The target was hydrogenase maturation protease from Thioalkalivibrio: MSRALVIGIGNPWRGDDGVGAAVVQVLAGTPGIQVAKCGGEPAELMQCWAGFDRVILVDAVVTGGTPGAILRLTVDQPLPSTPRHSSHGLGLAEAVELARALGELPPGLVIYGIEPQSTDDGTSLSPAVADAVTTVARAICEELDICRRGAEAQREK

The starting design was a 63-residue minibinder: PIPRKERLGRKMRALLDYSLEYGIRNYGLSEAEAEEIIREFDREDLNEALKIAYYYFKRFLAQ

The site combined two helical stretches of the target, around A43–Q47 and E94–L102, with nearby loops. Its nonpolar residues included A43, M46, L90, L98 and L102, alongside the acidic E97 and E104. The binder faced them with its first and third helices. All structures and outcomes described here were computed, and none was measured experimentally.

## Candidate 1: N47L

Binder N47, in the third helix, only grazed target A43 and E44. The predicted effect of N47L on binding, judged against the starting design, was a reduction. The variant could not be placed reliably, so its contacts offered no explanation.

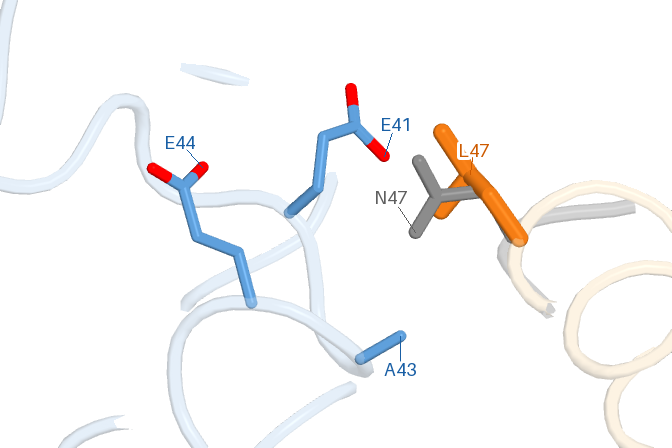
N47L beside target E41, A43 and E44, with the old side chain gray, the new one orange and target residues blue. Dashes in these pictures mark polar contacts in a single prediction; a bond that most other predictions lack is treated as absent in the text.

## Candidate 2: L46K

Binder L46, also in the third helix, rested against target A43 and Q47. Introducing L46K decreased the predicted affinity. No dependable complex emerged, possibly because a charged side chain was costly to bury against alanine.

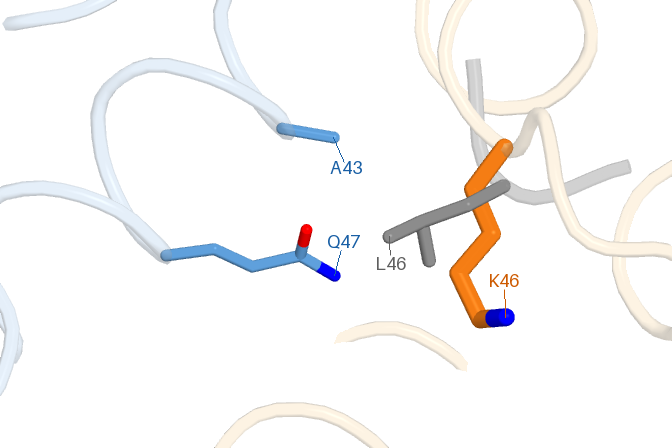
L46K beside target A43 and Q47.

## Candidate 3: K51Y

K51Y replaced a third-helix lysine that touched target L90. The computed outcome for binding was a large improvement, making this the best design so far. The tyrosine lay against target H88, suggesting that a broad aromatic ring suited this loop better than a flexible, charged chain.

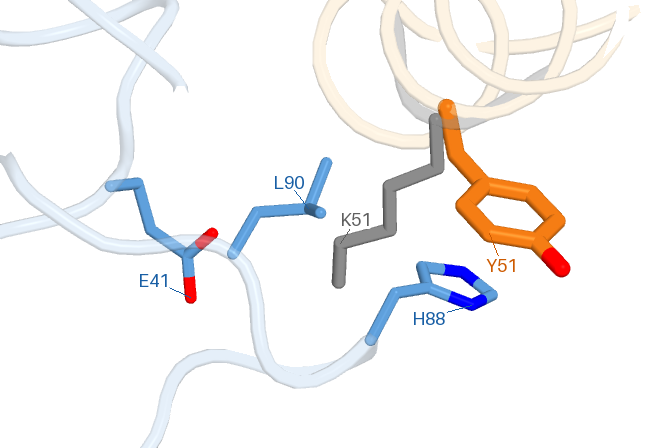
K51Y beside target E41, H88 and L90.

## Candidate 4: L8M and Y51T

Binder L8, in the first helix, contacted target A43 and M46, while binder Y51 met target H88. In the L8M/Y51T variant, modelled binding was far weaker than in the best design so far. Its placement was uncertain. Losing the ring plausibly contributed, but neither replacement was tested alone.

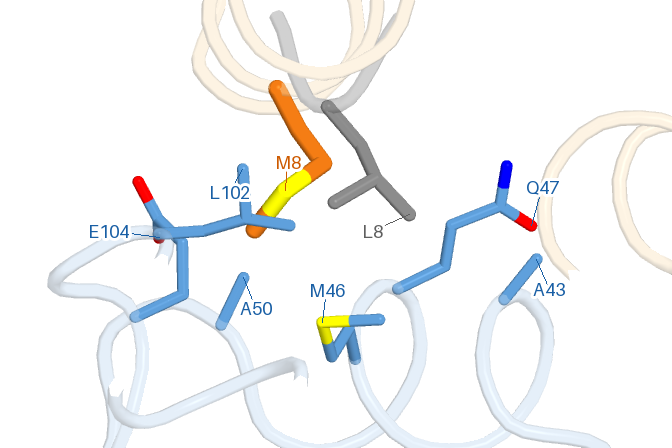
L8M beside target A43, M46, Q47 and L102.

## Candidate 5: K5H and E48Y

Binder K5 touched target Q47, and binder E48 leaned on and hydrogen-bonded to target H88. In the modelled complex, the K5H/E48Y variant bound less favorably than the best design so far. The histidine scarcely reached target Q47, and the tyrosine met target H88 without a hydrogen bond. Either loss may have outweighed a new hydrogen bond from binder K11 to the backbone of target L102.

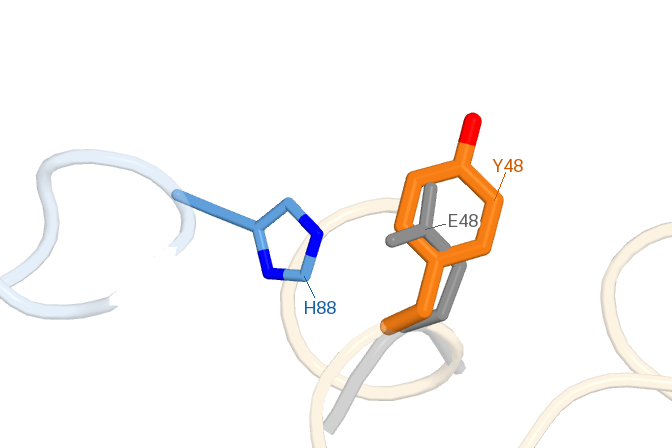
E48Y beside target H88.

## Candidate 6: K5Y

K5Y changed only the first-helix lysine lying against target Q47. The computed verdict was neutral, and lysine was retained. Tyrosine kept the contact, suggesting that a positive charge was unnecessary there.

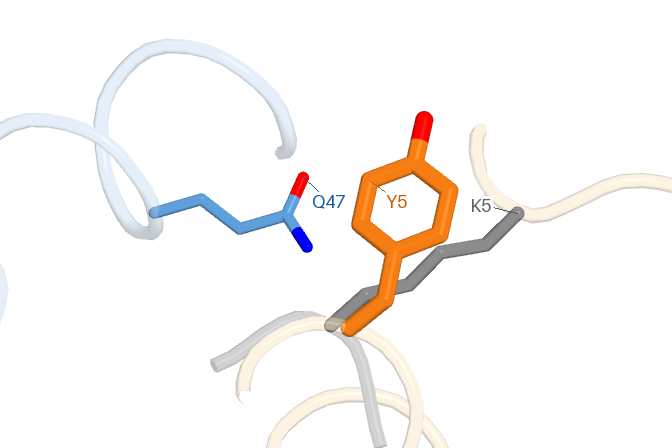
K5Y beside target Q47.

## Candidate 7: F57V

Binder F57, in the third helix, covered target E97 and A101. The predicted effect of F57V on binding was a large reduction. No reliable arrangement was found. Valine was probably too short to span this patch, and it is also less suited to helices.

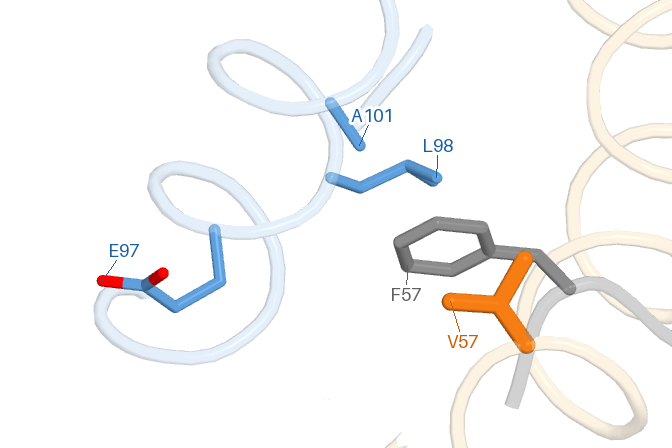
F57V beside target E97, L98 and A101.

## Candidate 8: R4V

Binder R4, early in the first helix, touched target A50 and hydrogen-bonded to the backbone of target Q47. Introducing R4V increased the predicted affinity, and it was carried forward with K51Y. Valine nestled against both target residues. Binder L8 traded target A43 for Q47, and binder K11 gained a hydrogen bond to the backbone of target L102. The compact side chain may have let the helix settle more favorably.

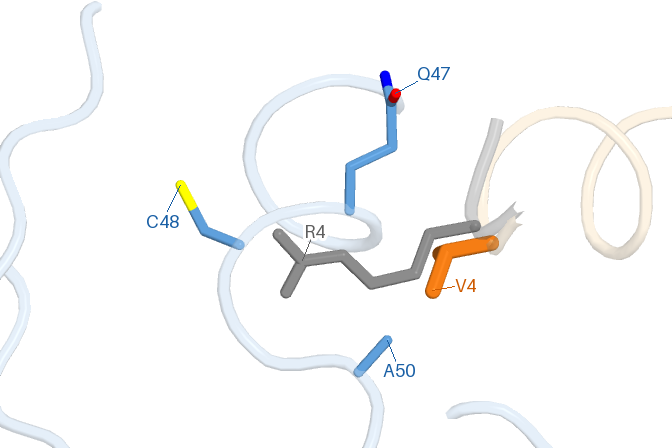
R4V beside target Q47, C48 and A50.

## Candidate 9: Y54M

Y54M replaced a third-helix tyrosine that contacted target L90, E94 and L98 and hydrogen-bonded to target E97. The computed outcome for binding was a steep decline. Methionine reached only the two leucines. Binder F57 and K58 lost their packing against target E97, and binder K5 left target Q47. The rigid ring may therefore have supported neighboring contacts as well as its own.

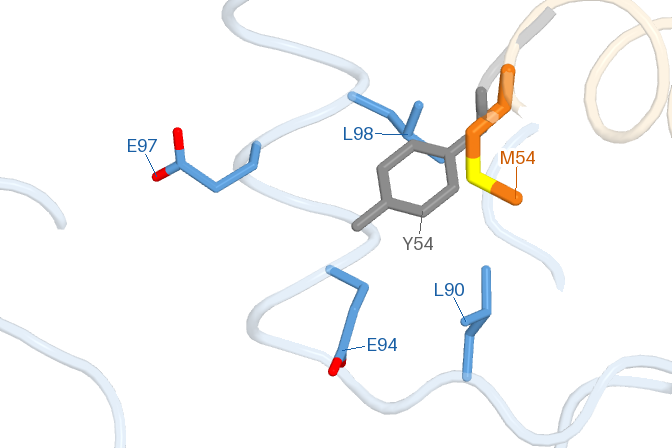
Y54M beside target L90, E94, E97 and L98.

## Candidate 10: R7G

Binder R7 formed a salt bridge with target E104. In the R7G variant, modelled binding was weaker than in the best design so far. Glycine made no lasting contact, binder V4 lost target Q47 and A50, and binder L8 lost target Q47. Removing the charge pair and adding backbone flexibility probably loosened the first helix.

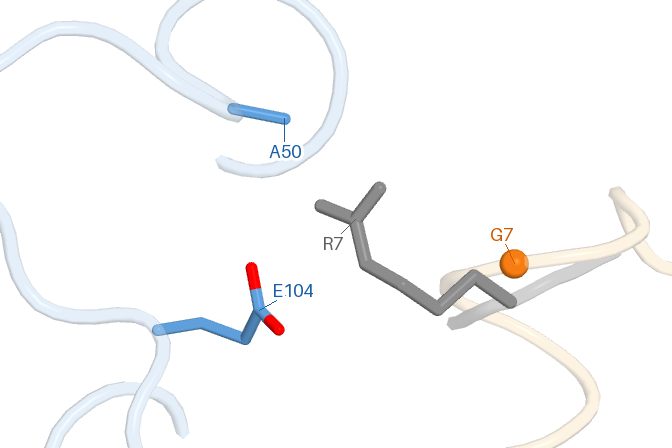
R7G beside target A50 and E104.

## Candidate 11: Y51K

Binder Y51 now lay against both target H88 and L90. In the modelled complex, the Y51K reversion bound less favorably than the best design so far. Lysine kept only target L90, and binder E48 lost its hydrogen bond and packing with target H88. The tyrosine thus appeared to help a second binder residue engage this loop.

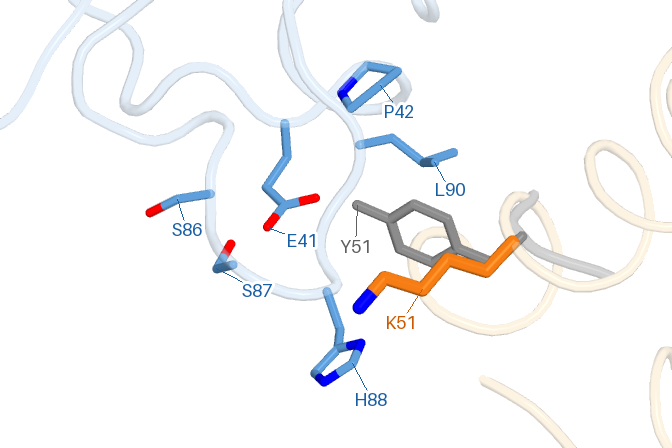
Y51K beside target E41, P42, H88 and L90.

## Candidate 12: L46R and F57M

L46R and F57M altered the leucine against target A43 and Q47 and the phenylalanine against target E97 and A101. The computed verdict was a loss. Arginine found no stable partner, while methionine kept target E97 and exchanged A101 for L98. The result echoed the earlier lysine at binder position 46, although either replacement could have been responsible.

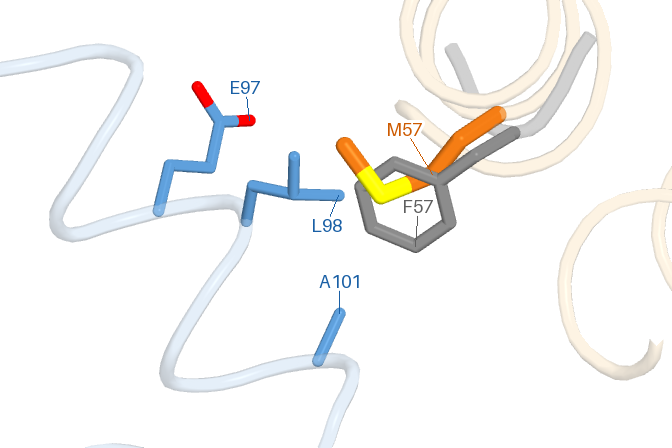
F57M beside target E97, L98 and A101.

## Candidate 13: Y22R and L50A

Binder Y22, in the first helix, had no persistent target contact, whereas binder L50, in the third, touched target P42, A43 and L98. The predicted effect of Y22R with L50A was an improvement, and both were carried forward. Arginine likewise made no lasting contact, alanine only brushed target A43 and L98, and binder K5 lost target Q47. These contacts did not explain the gain, and neither replacement could be credited alone.

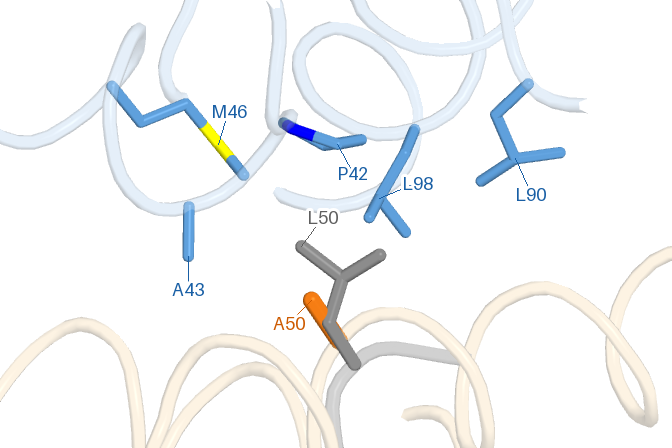
L50A beside target P42, A43 and L98.

## Candidate 14: L15Y

Binder L15, in the first helix, met target L102. Introducing L15Y decreased the predicted affinity. Tyrosine touched target A101 as well as L102, but its bulk or polar hydroxyl may have fitted this nonpolar patch less well.

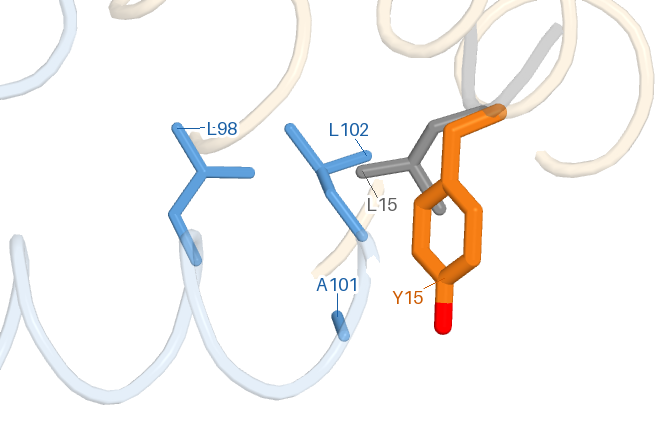
L15Y beside target L98, A101 and L102.

## Candidate 15: R7L and N47I

R7L and N47I replaced the arginine paired with target E104 and the asparagine now resting against target E41. The computed outcome for binding was a large decline. The binder's position was unresolved. Leucine could not form the salt bridge, and branched isoleucine may have fitted poorly, but their effects were not separated.

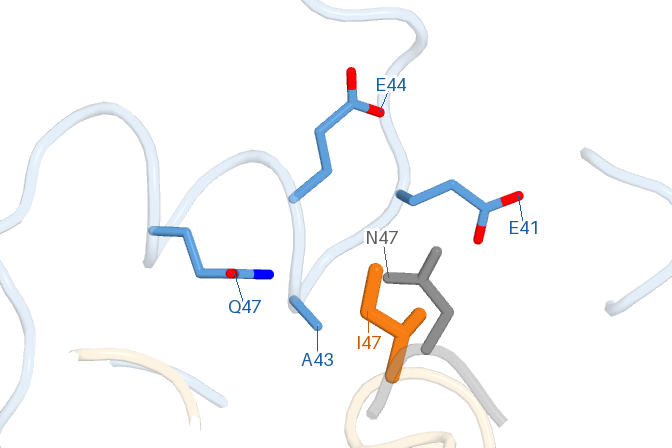
N47I, with the variant overlaid on the earlier design's pose, beside target E41, A43, E44 and Q47.

## Candidate 16: N47M

N47M changed only the asparagine against target E41. In this variant, modelled binding was about as strong as in the best design so far, which kept asparagine. Methionine reached target E41, A43 and E44 without evident benefit. Its unbranched chain may have been easier to accommodate than leucine or isoleucine, although those were tested in different sequence contexts.

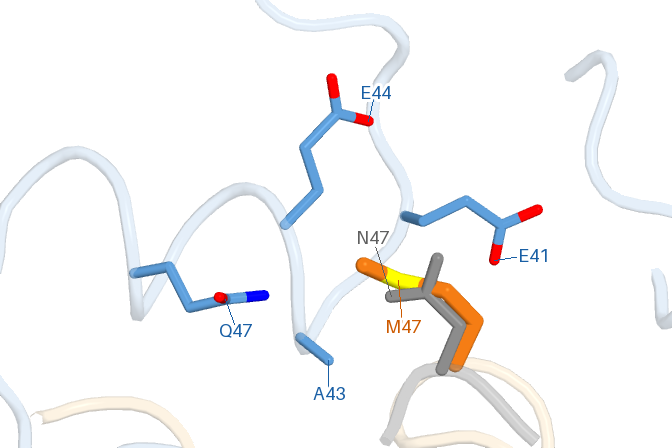
N47M beside target E41, A43, E44 and Q47.

## Candidate 17: L46I

Binder L46 still contacted target A43 and Q47. In the modelled complex, the L46I variant bound about as favorably as the best design so far, and it was not adopted. Isoleucine kept only target A43, while binder K5 regained target Q47. Unlike lysine or arginine, it preserved the nonpolar character this position seemed to prefer.

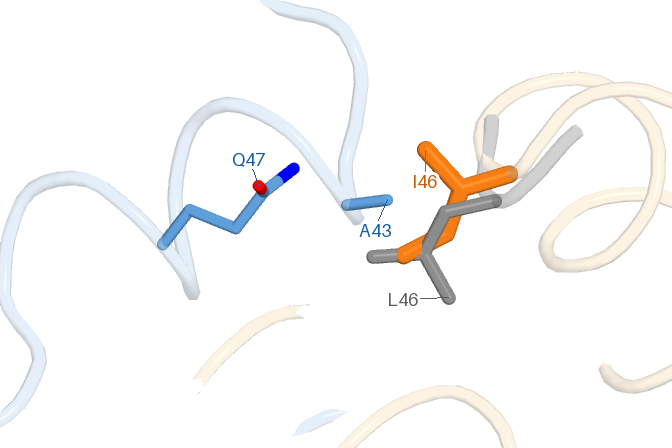
L46I beside target A43 and Q47.

## Candidate 18: L8N and A62T

L8N replaced the leucine now against target M46, Q47 and E104, and A62T replaced a loop alanine that skimmed target E97. The computed verdict was a large loss. No trustworthy placement emerged. A polar amide beside target M46 was a plausible cause, although a contribution from threonine could not be excluded.

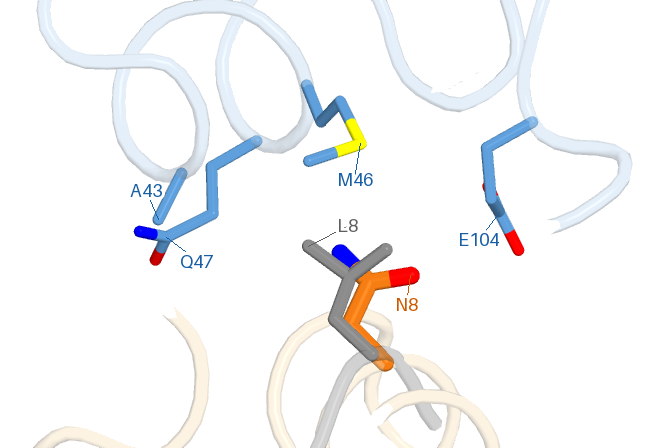
L8N, with the variant overlaid on the earlier design's pose, beside target A43, M46, Q47 and E104.

## Candidate 19: Y54F

Binder Y54 lay across target L90, E94, E97 and L98 and hydrogen-bonded to E97. The predicted effect of Y54F on binding was neutral, and tyrosine stayed. Phenylalanine kept the packing without the hydrogen bond. Set against the methionine result, this suggested that the ring mattered more than the hydroxyl.

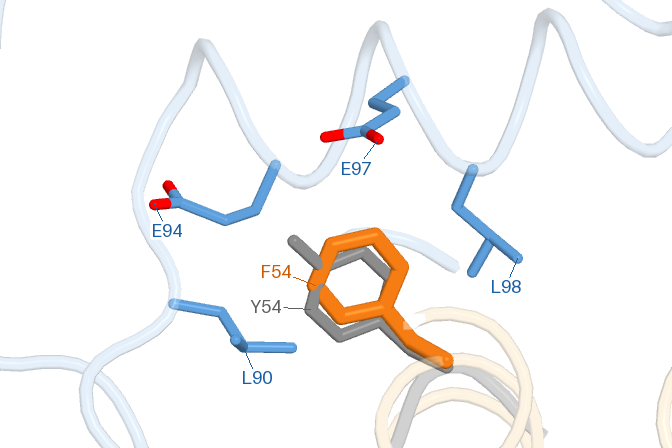
Y54F beside target L90, E94, E97 and L98.

## Final design and target preferences

The best design overall carried R4V, Y22R, L50A and K51Y, and was predicted to bind far better than the start, with a confidently modelled interface: PIPVKERLGRKMRALLDYSLERGIRNYGLSEAEAEEIIREFDREDLNEAAYIAYYYFKRFLAQ

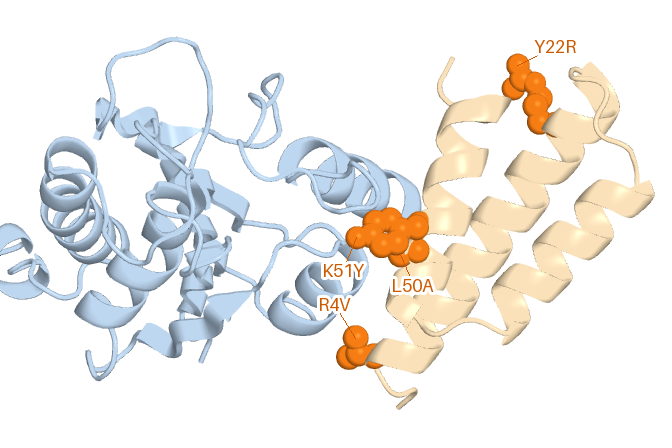
The final complex, with the target pale blue, the binder pale orange and side chains differing from the start as orange spheres.

On the binder's third helix, the predictions favored aromatic rings at position 51 against target H88 and L90, at 54 across target L90, E94, E97 and L98, and at 57 against target E97 and A101. Position 46 suited leucine or isoleucine beside target A43. Binder E48 added a hydrogen bond to target H88, and binder K58, which was never varied, a salt bridge to target E97.

On the first helix, they favored compact valine at position 4, arginine at 7 opposite target E104, and leucines at 8 and 15 against target M46 and L102, respectively. Binder K11 also paired with target E104, and binder M12 met target A43 and L102, though neither was varied. Binder R22 and A50 were supported only as a pair.

The predictions argued against removing the aromatic rings, or placing positive charge at binder position 46, glycine at 7, tyrosine at 15 or leucine at 47. Touching more of the target did not by itself improve predicted binding.